# Side-chain substitutions in a minibinder against PCu(A)C

The site on the copper chaperone PCu(A)C from Zetaproteobacteria posed a mixed chemical problem. Flexible methionines and prolines offered nonpolar surface, but they lay among charged side chains and exposed loop backbone that called for polar partners. A 64-residue helical minibinder had to accommodate both. All structures here were computed, and every verdict on binding is a prediction drawn from a modeled interface, not a measurement.

Target sequence, possibly one domain of the protein: MLLALLSASPAYADDLLIEDAWVRLSPPVADSTAAYMVVRNTGSESVKLTGVACDVADSAGMHAMRMDGNRMVMSPLSEVGIPANGEARFSPGGSHVMLMGLKHPLKEGEMVEIVFRLSDGENLTLSAPVRDMRAGHAQHSGMH

Starting binder: PLDFDFIMDLEYVIFSKDFSPENMLEFLKEYEDIDIEEVLEYLRESESEEFIEKLEYFIDMYKQ

Computed backbone of the complex, before any changes:
């Protein structure tokens, strides 16, 4: 008789580290914003982020900037790959997590819970503070 | 050249469900040095037609 001591395979989430997570404070009149983070994969297998959700918003998604001729276009991403021993970076001006249909205006310092769906069917949950992009500056200026 | 954070905020305001010239004006009050007509000309080549049309609509309403 084969005694199957099947150790549970490590979930992909066990190999993922979240770094530098934050949610952009958007203008009060807007109903969308973006979240940024680095997702580092310490595992030996590649992992895909296959979905994202956030309770403070009606929907969430992953997007990238791309060029269509001379025009910049934001495109939804159905998945984002994280190479073995690599990372996926969500940063201003690049890929990002969109939070759409905010259920209430966010406040600086508010903690927002973001849930990624992974390619093994598991979830990765993170908590990110809302930050004003002008934190540490003396005054508001649209030009630097 | 425009602050990237400003451009992102501008997009969020323009594409908000409740977009209006009044909401755009309220947003812009925080930016004393912004010439919105210069912003429009800078962004013409890089933004969608819908974005540009909404920004032109605001400028037309505000400048009248």
């Amino acid at each position: 008789m084969l005694l199957a001591l099947l150790s549970a395979s490590p979930a992909y989430a066990d190999d993922l580290l979240i770094e530098d997570a934050w949610v952009r404070l958007s203008p009060p009149v807007a109903d969308s914003t973006a979240a940024y983070m680095v997702v580092r994969n310490t595992g030996s297998e590649s992992v895909k982020l296959t979905g994202v959700a956030c309770d403070v918003a009606d929907s969430a998604g992953m997007h990238a900037m791309r060029m269509d001729g001379n025009r910049m276009v934001m495109s939804p991403l159905s998945e984002v790959g994280i190479p073995a021993n690599g990372e996926a970076r969500f940063s201003p001006g690049g890929s990002h997590v969109m939070l759409m249909g905010l259920k209430h205006p966010l406040k600086e310092g508010e903690m927002v819970e973001i849930v990624f769906r992974l390619s093994d069917g598991e979830n990765l949950t993170l908590s990110a503070p809302v930050r004003d992009m002008r934190a540490g500056h003396a005054q508001h200026s649209g030009m630097h | 050249p425009l602050d990237f954070d400003f451009i992102m905020d501008l997009e969020y305001v323009i594409f908000s469900k409740d977009f209006s010239p009044e909401n755009m004006l309220e947003f812009l009050k925080e930016y004393e040095d912004i010439d919105i007509e210069e912003v429009l000309e800078y962004l013409r080549e890089s933004e969608s037609e819908e974005f540009i049309e909404k920004l032109e609509y605001f400028i037309d309403m505000y400048k009248q």

At the start, the binder's first helix ran along the site, with Asp5 and Asp9 paired with target Arg24. The following loop and second helix met the target's Pro27 to Asp31 loop, while the end of the third helix reached target Arg71 and Met72. Each design introduced substitutions into the baseline, the best binder so far, and was compared with it.

## Design 1: E45Q

The predicted effect of E45Q was positive, and it entered the baseline. In the binder's third helix, Glu45 had only grazed target Asn70 and Arg71, whereas the neutral Gln45 packed against Arg71. The pose also shifted, bringing binder Phe4 and Ile7 onto target Met72 and binder Met8 onto target Arg24, although Asp5 and Asn23 of the binder lost some packing. The benefit may have come from this reseating as much as from the amide itself.

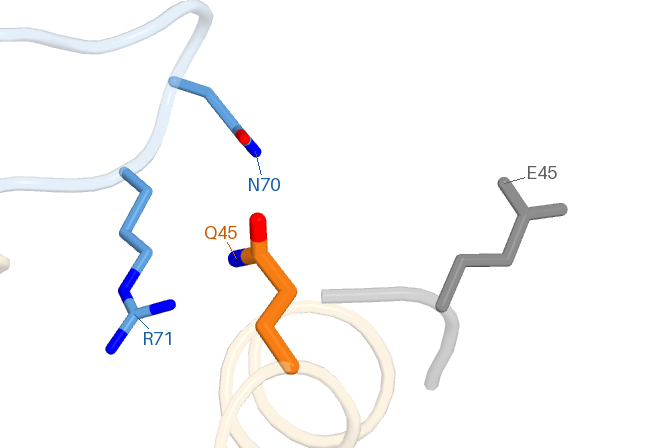
E45Q beside target Asn70 and Arg71, with the old binder laid onto the new pose, the old side chain in gray, the new one in orange and target residues in blue. The close-ups each come from a single predicted structure, whose polar contacts are dashed; the description keeps to bonds found in a majority of the models.

## Design 2: S16N+F27Y

S16N+F27Y had a strongly negative predicted effect. Binder Ser16, in the loop after the first helix, had hydrogen-bonded to the backbone of target Asp31, and Phe27, in the second helix, had rested on target Pro27. No reliable pose emerged with the two larger side chains, so the damage could not be assigned to either.

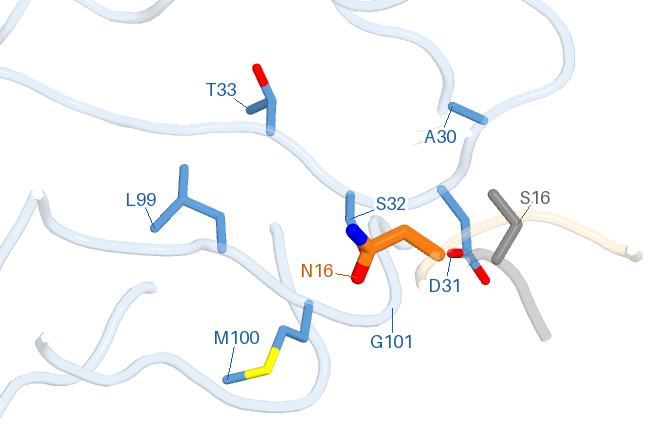
S16N, laid onto the earlier pose, near target Ala30, Asp31 and Ser32.

## Design 3: F15V+N23H

With F15V+N23H, the predicted effect was neutral and the baseline stayed. Shortening Phe15 in the binder's first helix gave up most of its packing on target Met98 and Met100. In the second helix, His23 packed on target Val29 and hydrogen-bonded to its backbone, where asparagine had made only glancing contact. The loss and gain may have canceled, or both may have been minor.

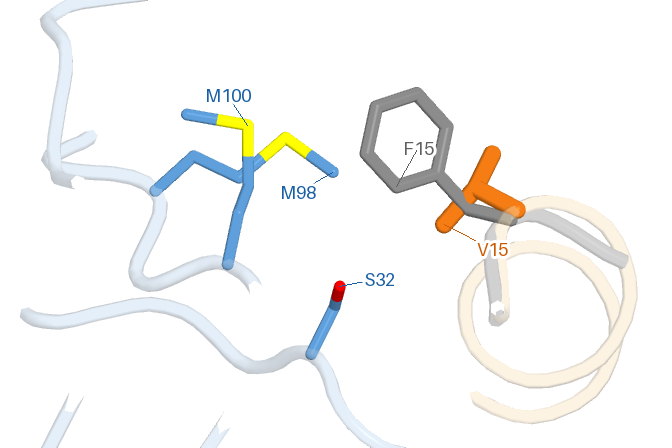
F15V beside target Ser32, Met98 and Met100.

## Design 4: D9Y

For D9Y, the predicted effect was strongly negative. Binder Asp9 had formed a salt bridge with target Arg24 and packed on Pro27. Tyrosine could not supply that negative charge, which plausibly contributed to the failure to find a convincing pose.

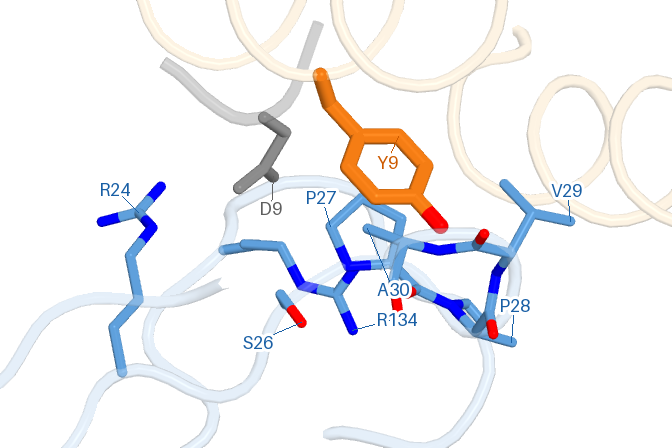
D9Y, laid onto the earlier pose, near target Arg24, Pro27 and Arg134.

## Design 5: D5N+Y12N

The pair D5N+Y12N produced a large negative predicted effect. In the binder's first helix, Asp5 had supplied the other salt bridge to target Arg24, while Tyr12 had covered target Ser32, Thr33, Met74 and Met98. Removing a charge and a broad packing surface together left no dependable pose, and either loss could have been responsible.

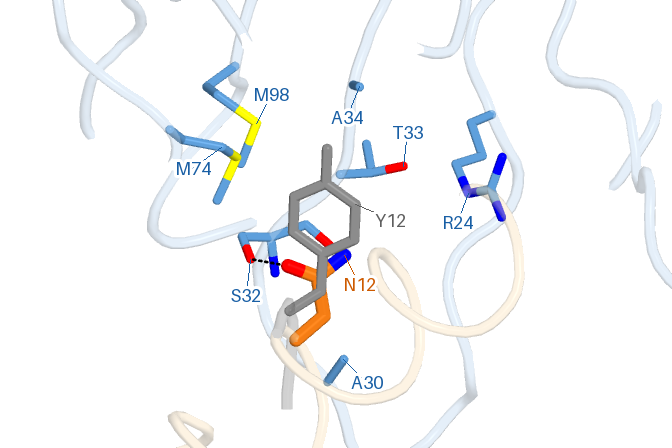
Y12N among target Ser32, Thr33, Met74 and Met98.

## Design 6: D9I+Y31W

D9I+Y31W was strongly negative in its predicted effect. Isoleucine removed the carboxylate that binder Asp9 had offered target Arg24, whereas the binder's loop residue Tyr31 had made no lasting target contact. The model again settled on no trustworthy pose. Design 4 made position 9 the likelier cause, without clearing the tryptophan.

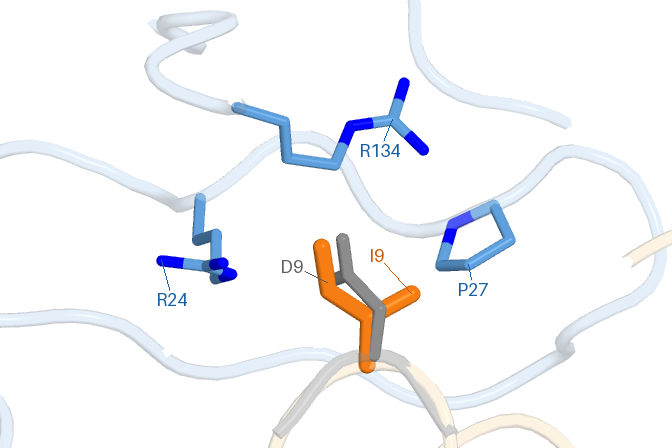
D9I, laid onto the earlier pose, near target Arg24, Pro27 and Arg134.

## Design 7: F19L

F19L left predicted binding essentially unchanged and was not adopted. Neither phenylalanine nor leucine at this binder loop position touched the target consistently, so the interface had little to gain or lose.

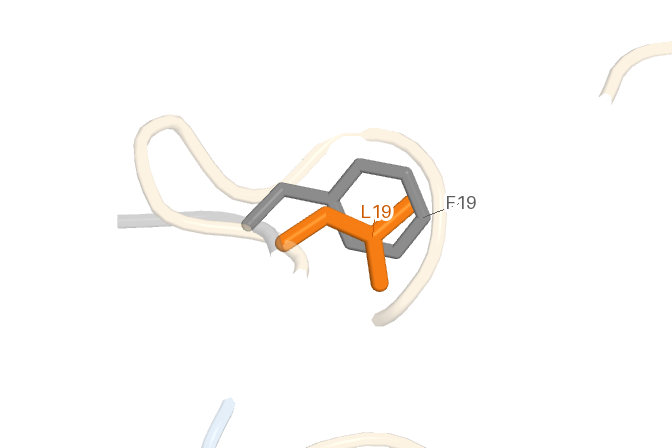
F19L, with no target residue close enough to be drawn.

## Design 8: Y12L

Y12L had a positive predicted effect and joined the baseline. Binder Leu12 kept the tyrosine's contacts with target Ser32, Thr33 and Met98, gave up Met74, and added Ser26 and Pro27. Binder Met8 took over the packing on target Met74, and binder Asn23 returned to target Val29. A compact, branched side chain apparently fitted this loop better than a long, flat ring.

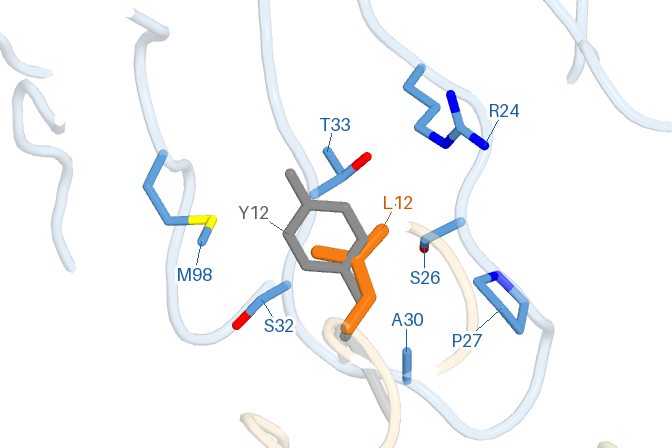
Y12L among target Ser26, Pro27, Ser32, Thr33 and Met98.

## Design 9: S16E

The predicted effect of S16E was strongly negative. Binder Glu16 preserved the serine's hydrogen bond to the backbone of target Asp31 and packed on Ala30 and Asp31, but brought two carboxylates close together. Neighboring binder Lys17 lost its backbone hydrogen bond to that aspartate, and Leu12 left target Ser26. Added bulk probably disturbed the fit, with charge repulsion compounding it.

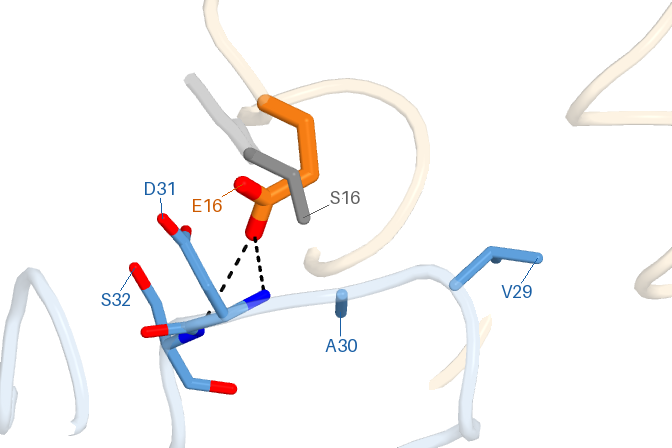
S16E beside target Ala30, Asp31 and Ser32.

## Design 10: D5N

On its own, D5N had a large negative predicted effect. Binder Asn5 still hydrogen-bonded to target Arg24, but the salt bridge was gone. The pose moved, rearranging the first helix's contacts with target Met65, Met72 and Met74. Since asparagine and aspartate are nearly the same size, charge was probably what mattered.

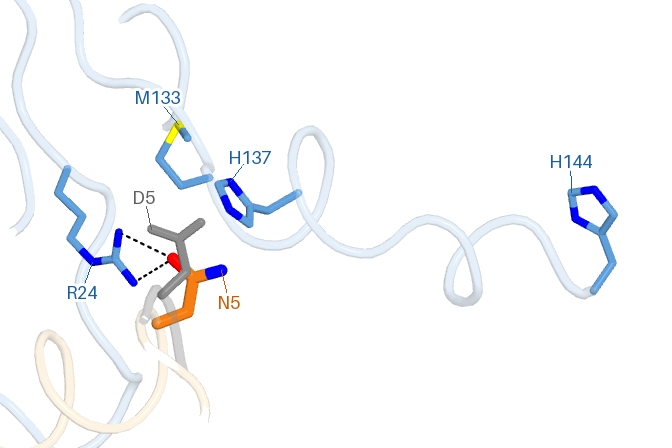
D5N near target Arg24 and Met133.

## Design 11: E11K

For E11K, the predicted effect was negative. Lysine packed on target Met72 just as glutamate had from this first-helix position. Elsewhere, binder Phe15 lost target Met100 and binder Tyr42 lost its packing on target Arg71. The charge reversal may have been unwelcome near that arginine, but the direct contacts did not explain the decline.

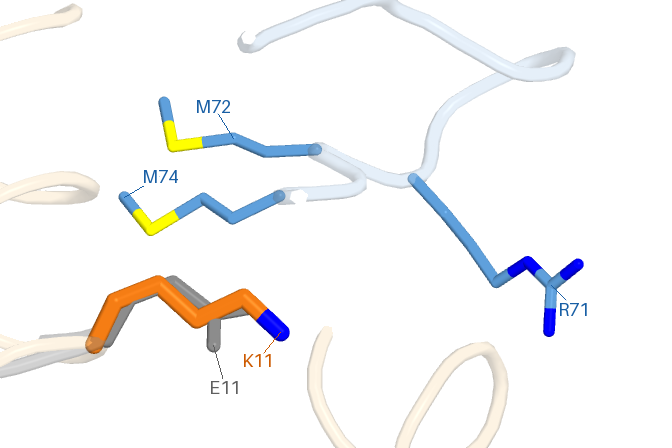
E11K beside target Arg71, Met72 and Met74.

## Design 12: F4Y+L12Y

F4Y+L12Y gave a negative predicted effect. Near the start of the binder's first helix, Tyr4 retained target Met65, Met72 and Gly93 while trading Pro92 for Met67. Restoring binder Tyr12 surrendered target Ser26 and Pro27 and reclaimed Met74 from binder Met8. This reversal of design 8 could account for the result, although the pair did not isolate it.

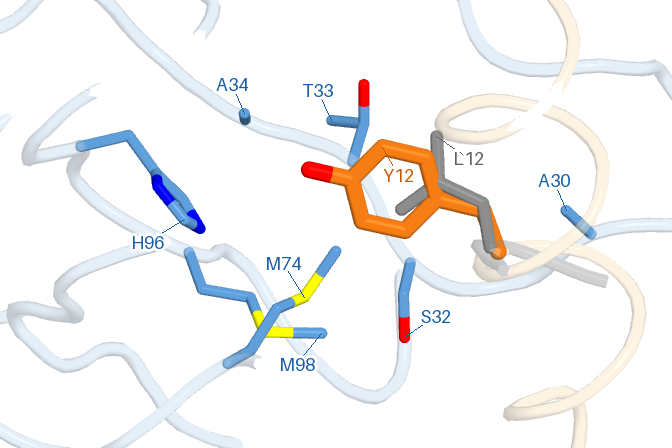
L12Y among target Ser32, Thr33, Met74 and Met98.

## Design 13: I7R+D18N

The predicted effect of I7R+D18N was positive, and both were carried into the baseline. Binder Arg7 kept the isoleucine's packing on target Met72 and reached the backbone of Asn70 with a hydrogen bond. In the binder loop, Asn18 bonded to the backbone of target Val29, where aspartate had had no stable partner. Binder Leu12 also exchanged packing on target Ser32 for a backbone hydrogen bond. Both new side chains were donors suited to exposed carbonyls, but their contributions could not be separated.

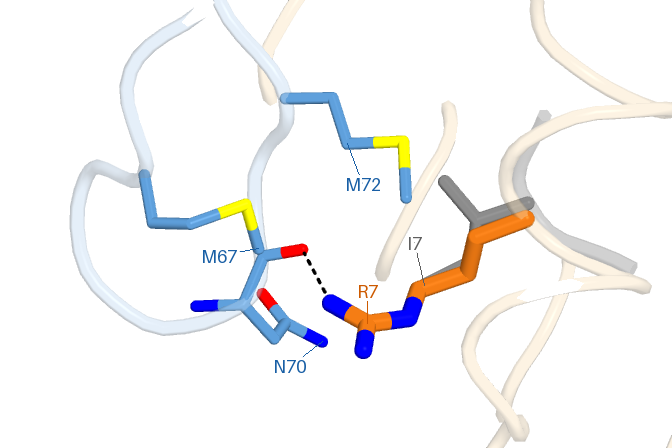
I7R beside target Met67, Asn70 and Met72.

## Design 14: F4Y

Taken alone, F4Y had a neutral predicted effect and was not kept. Binder Tyr4 added a hydrogen bond to the backbone of target Gly93, but both it and binder Met8 lost target Met65. This apparently even trade pointed toward L12Y as the liability in design 12, though the baseline had since changed.

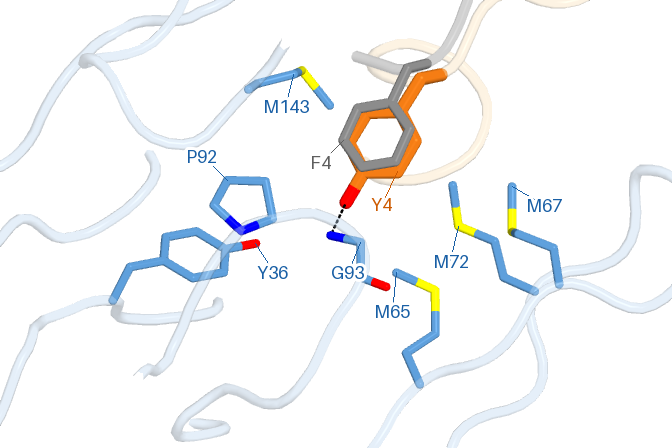
F4Y near target Met65, Met72, Pro92 and Gly93.

## Design 15: E30D

E30D made no appreciable difference to predicted binding, so the baseline stood. In the binder's second helix, Asp30 formed a salt bridge with target Arg134, which Glu30 had only brushed in the baseline. An ion pair at the edge of the site may have been worth little against competing water.

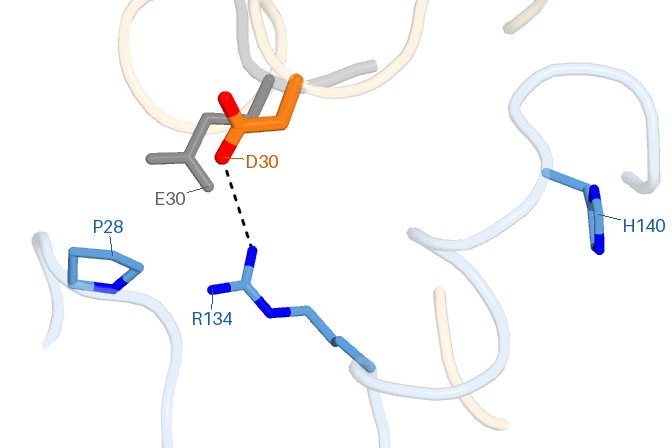
E30D near target Pro28 and Arg134.

## Design 16: F4E+E30R

With F4E+E30R, the predicted effect was strongly negative. Binder Glu4 hydrogen-bonded to the backbone of target Gly93 but abandoned the ring's packing on Met65, Met72 and Pro92. Binder Arg30 packed on target Pro28, and binder Arg7 lost its bond to target Asn70. Stripping the nonpolar patch seemed the likelier cost, though a positive charge near target Arg134 may also have hurt.

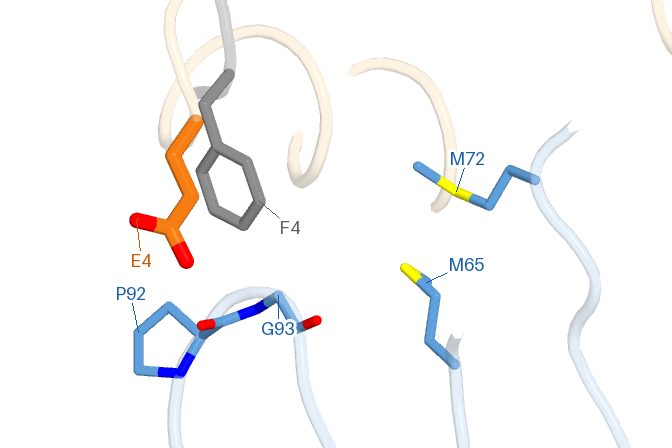
F4E among target Met65, Met72, Pro92 and Gly93.

## Design 17: K17T+Y42M

K17T+Y42M was negative in its predicted effect. In the binder loop, Thr17 added contacts with target Asp31 but lost the lysine's salt bridge to Asp58 and packing on Gly101. In the third helix, Met42 made no persistent contact, whereas Tyr42 had packed on target Asn70 and Arg71 and hydrogen-bonded to the Met72 backbone. Either loss could have explained the result.

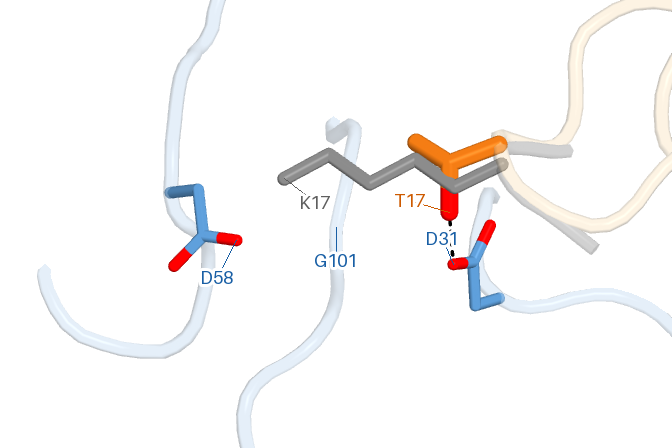
K17T near target Asp31, Asp58 and Gly101.

## Design 18: D9F

D9F had a negative predicted effect. Binder Phe9 packed on target Arg24, Pro27, Met133 and Arg134, so a ring could be accommodated here. However, the salt bridge disappeared, as did the backbone hydrogen bond between binder Asp5 and target Arg24. The extra packing apparently could not replace the carboxylate, which was missing from every variant at this position.

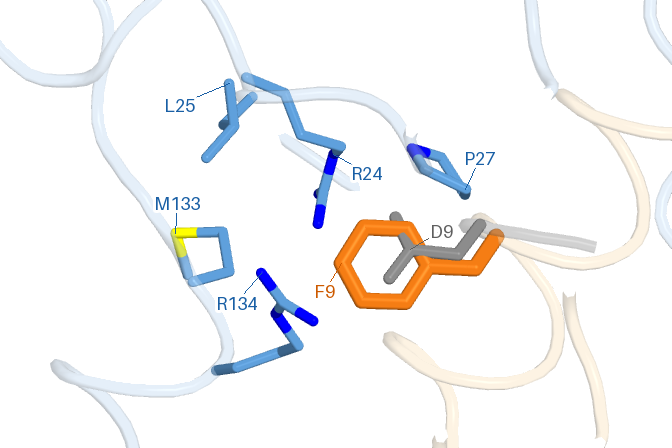
D9F among target Arg24, Pro27, Met133 and Arg134.

## Design 19: S16Y

For S16Y, the predicted effect was strongly negative. By this baseline, binder Ser16 nestled against target Ala30 and Asp31, hydrogen-bonding to Asp31 and to the backbone of both Asp31 and Ser32. Tyrosine kept only packing on Asp31, and binder Lys17 lost its contacts with target Asp31, Asp58 and Gly101. Together with the asparagine and glutamate variants, this suggested too little room for a larger side chain.

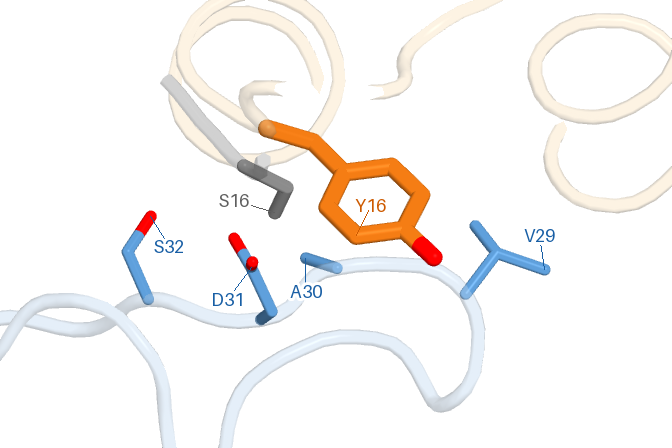
S16Y beside target Ala30, Asp31 and Ser32.

## The final binder

Design 13 was the best overall, carrying I7R+Y12L+D18N+E45Q relative to the start. Its modeled interface was confident, and its predicted binding was far better than that of the starting binder.

Final sequence: PLDFDFRMDLELVIFSKNFSPENMLEFLKEYEDIDIEEVLEYLRQSESEEFIEKLEYFIDMYKQ

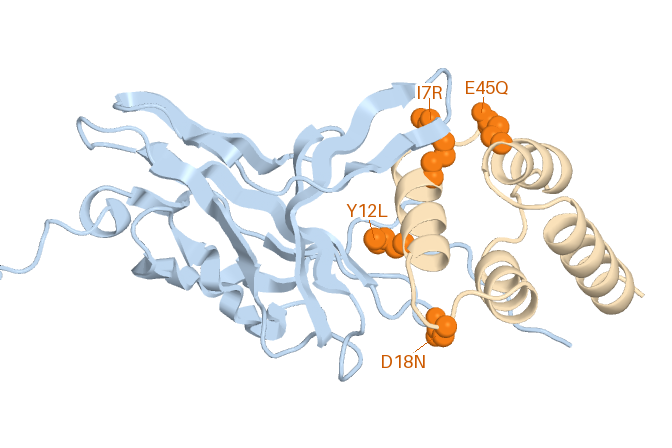
The final complex, with the target in pale blue, the binder in pale orange and the side chains that differ from the start as orange spheres.

## What the predictions favored

The predictions favored carboxylates at binder positions 5 and 9, both facing target Arg24. Around them, the first helix supplied nonpolar packing: an aromatic ring at 4 and methionine at 8 against the target's methionines, and leucine in preference to tyrosine at 12 against target Pro27 and Met98.

Along the target's loops, the models favored a small serine at binder position 16 and glutamine over glutamate at 45. The donors Arg7 and Asn18 were supported as a pair, as were Lys17 and Tyr42. Binder positions 19 and 30 offered little from conservative substitutions.

The changes to avoid were neutralizing either aspartate, enlarging position 16, reversing the charge at 11 and, less certainly, putting an acid at 4. Added contacts did not improve predicted binding when they came at the expense of the Arg24 salt bridges or the close fit against target Asp31.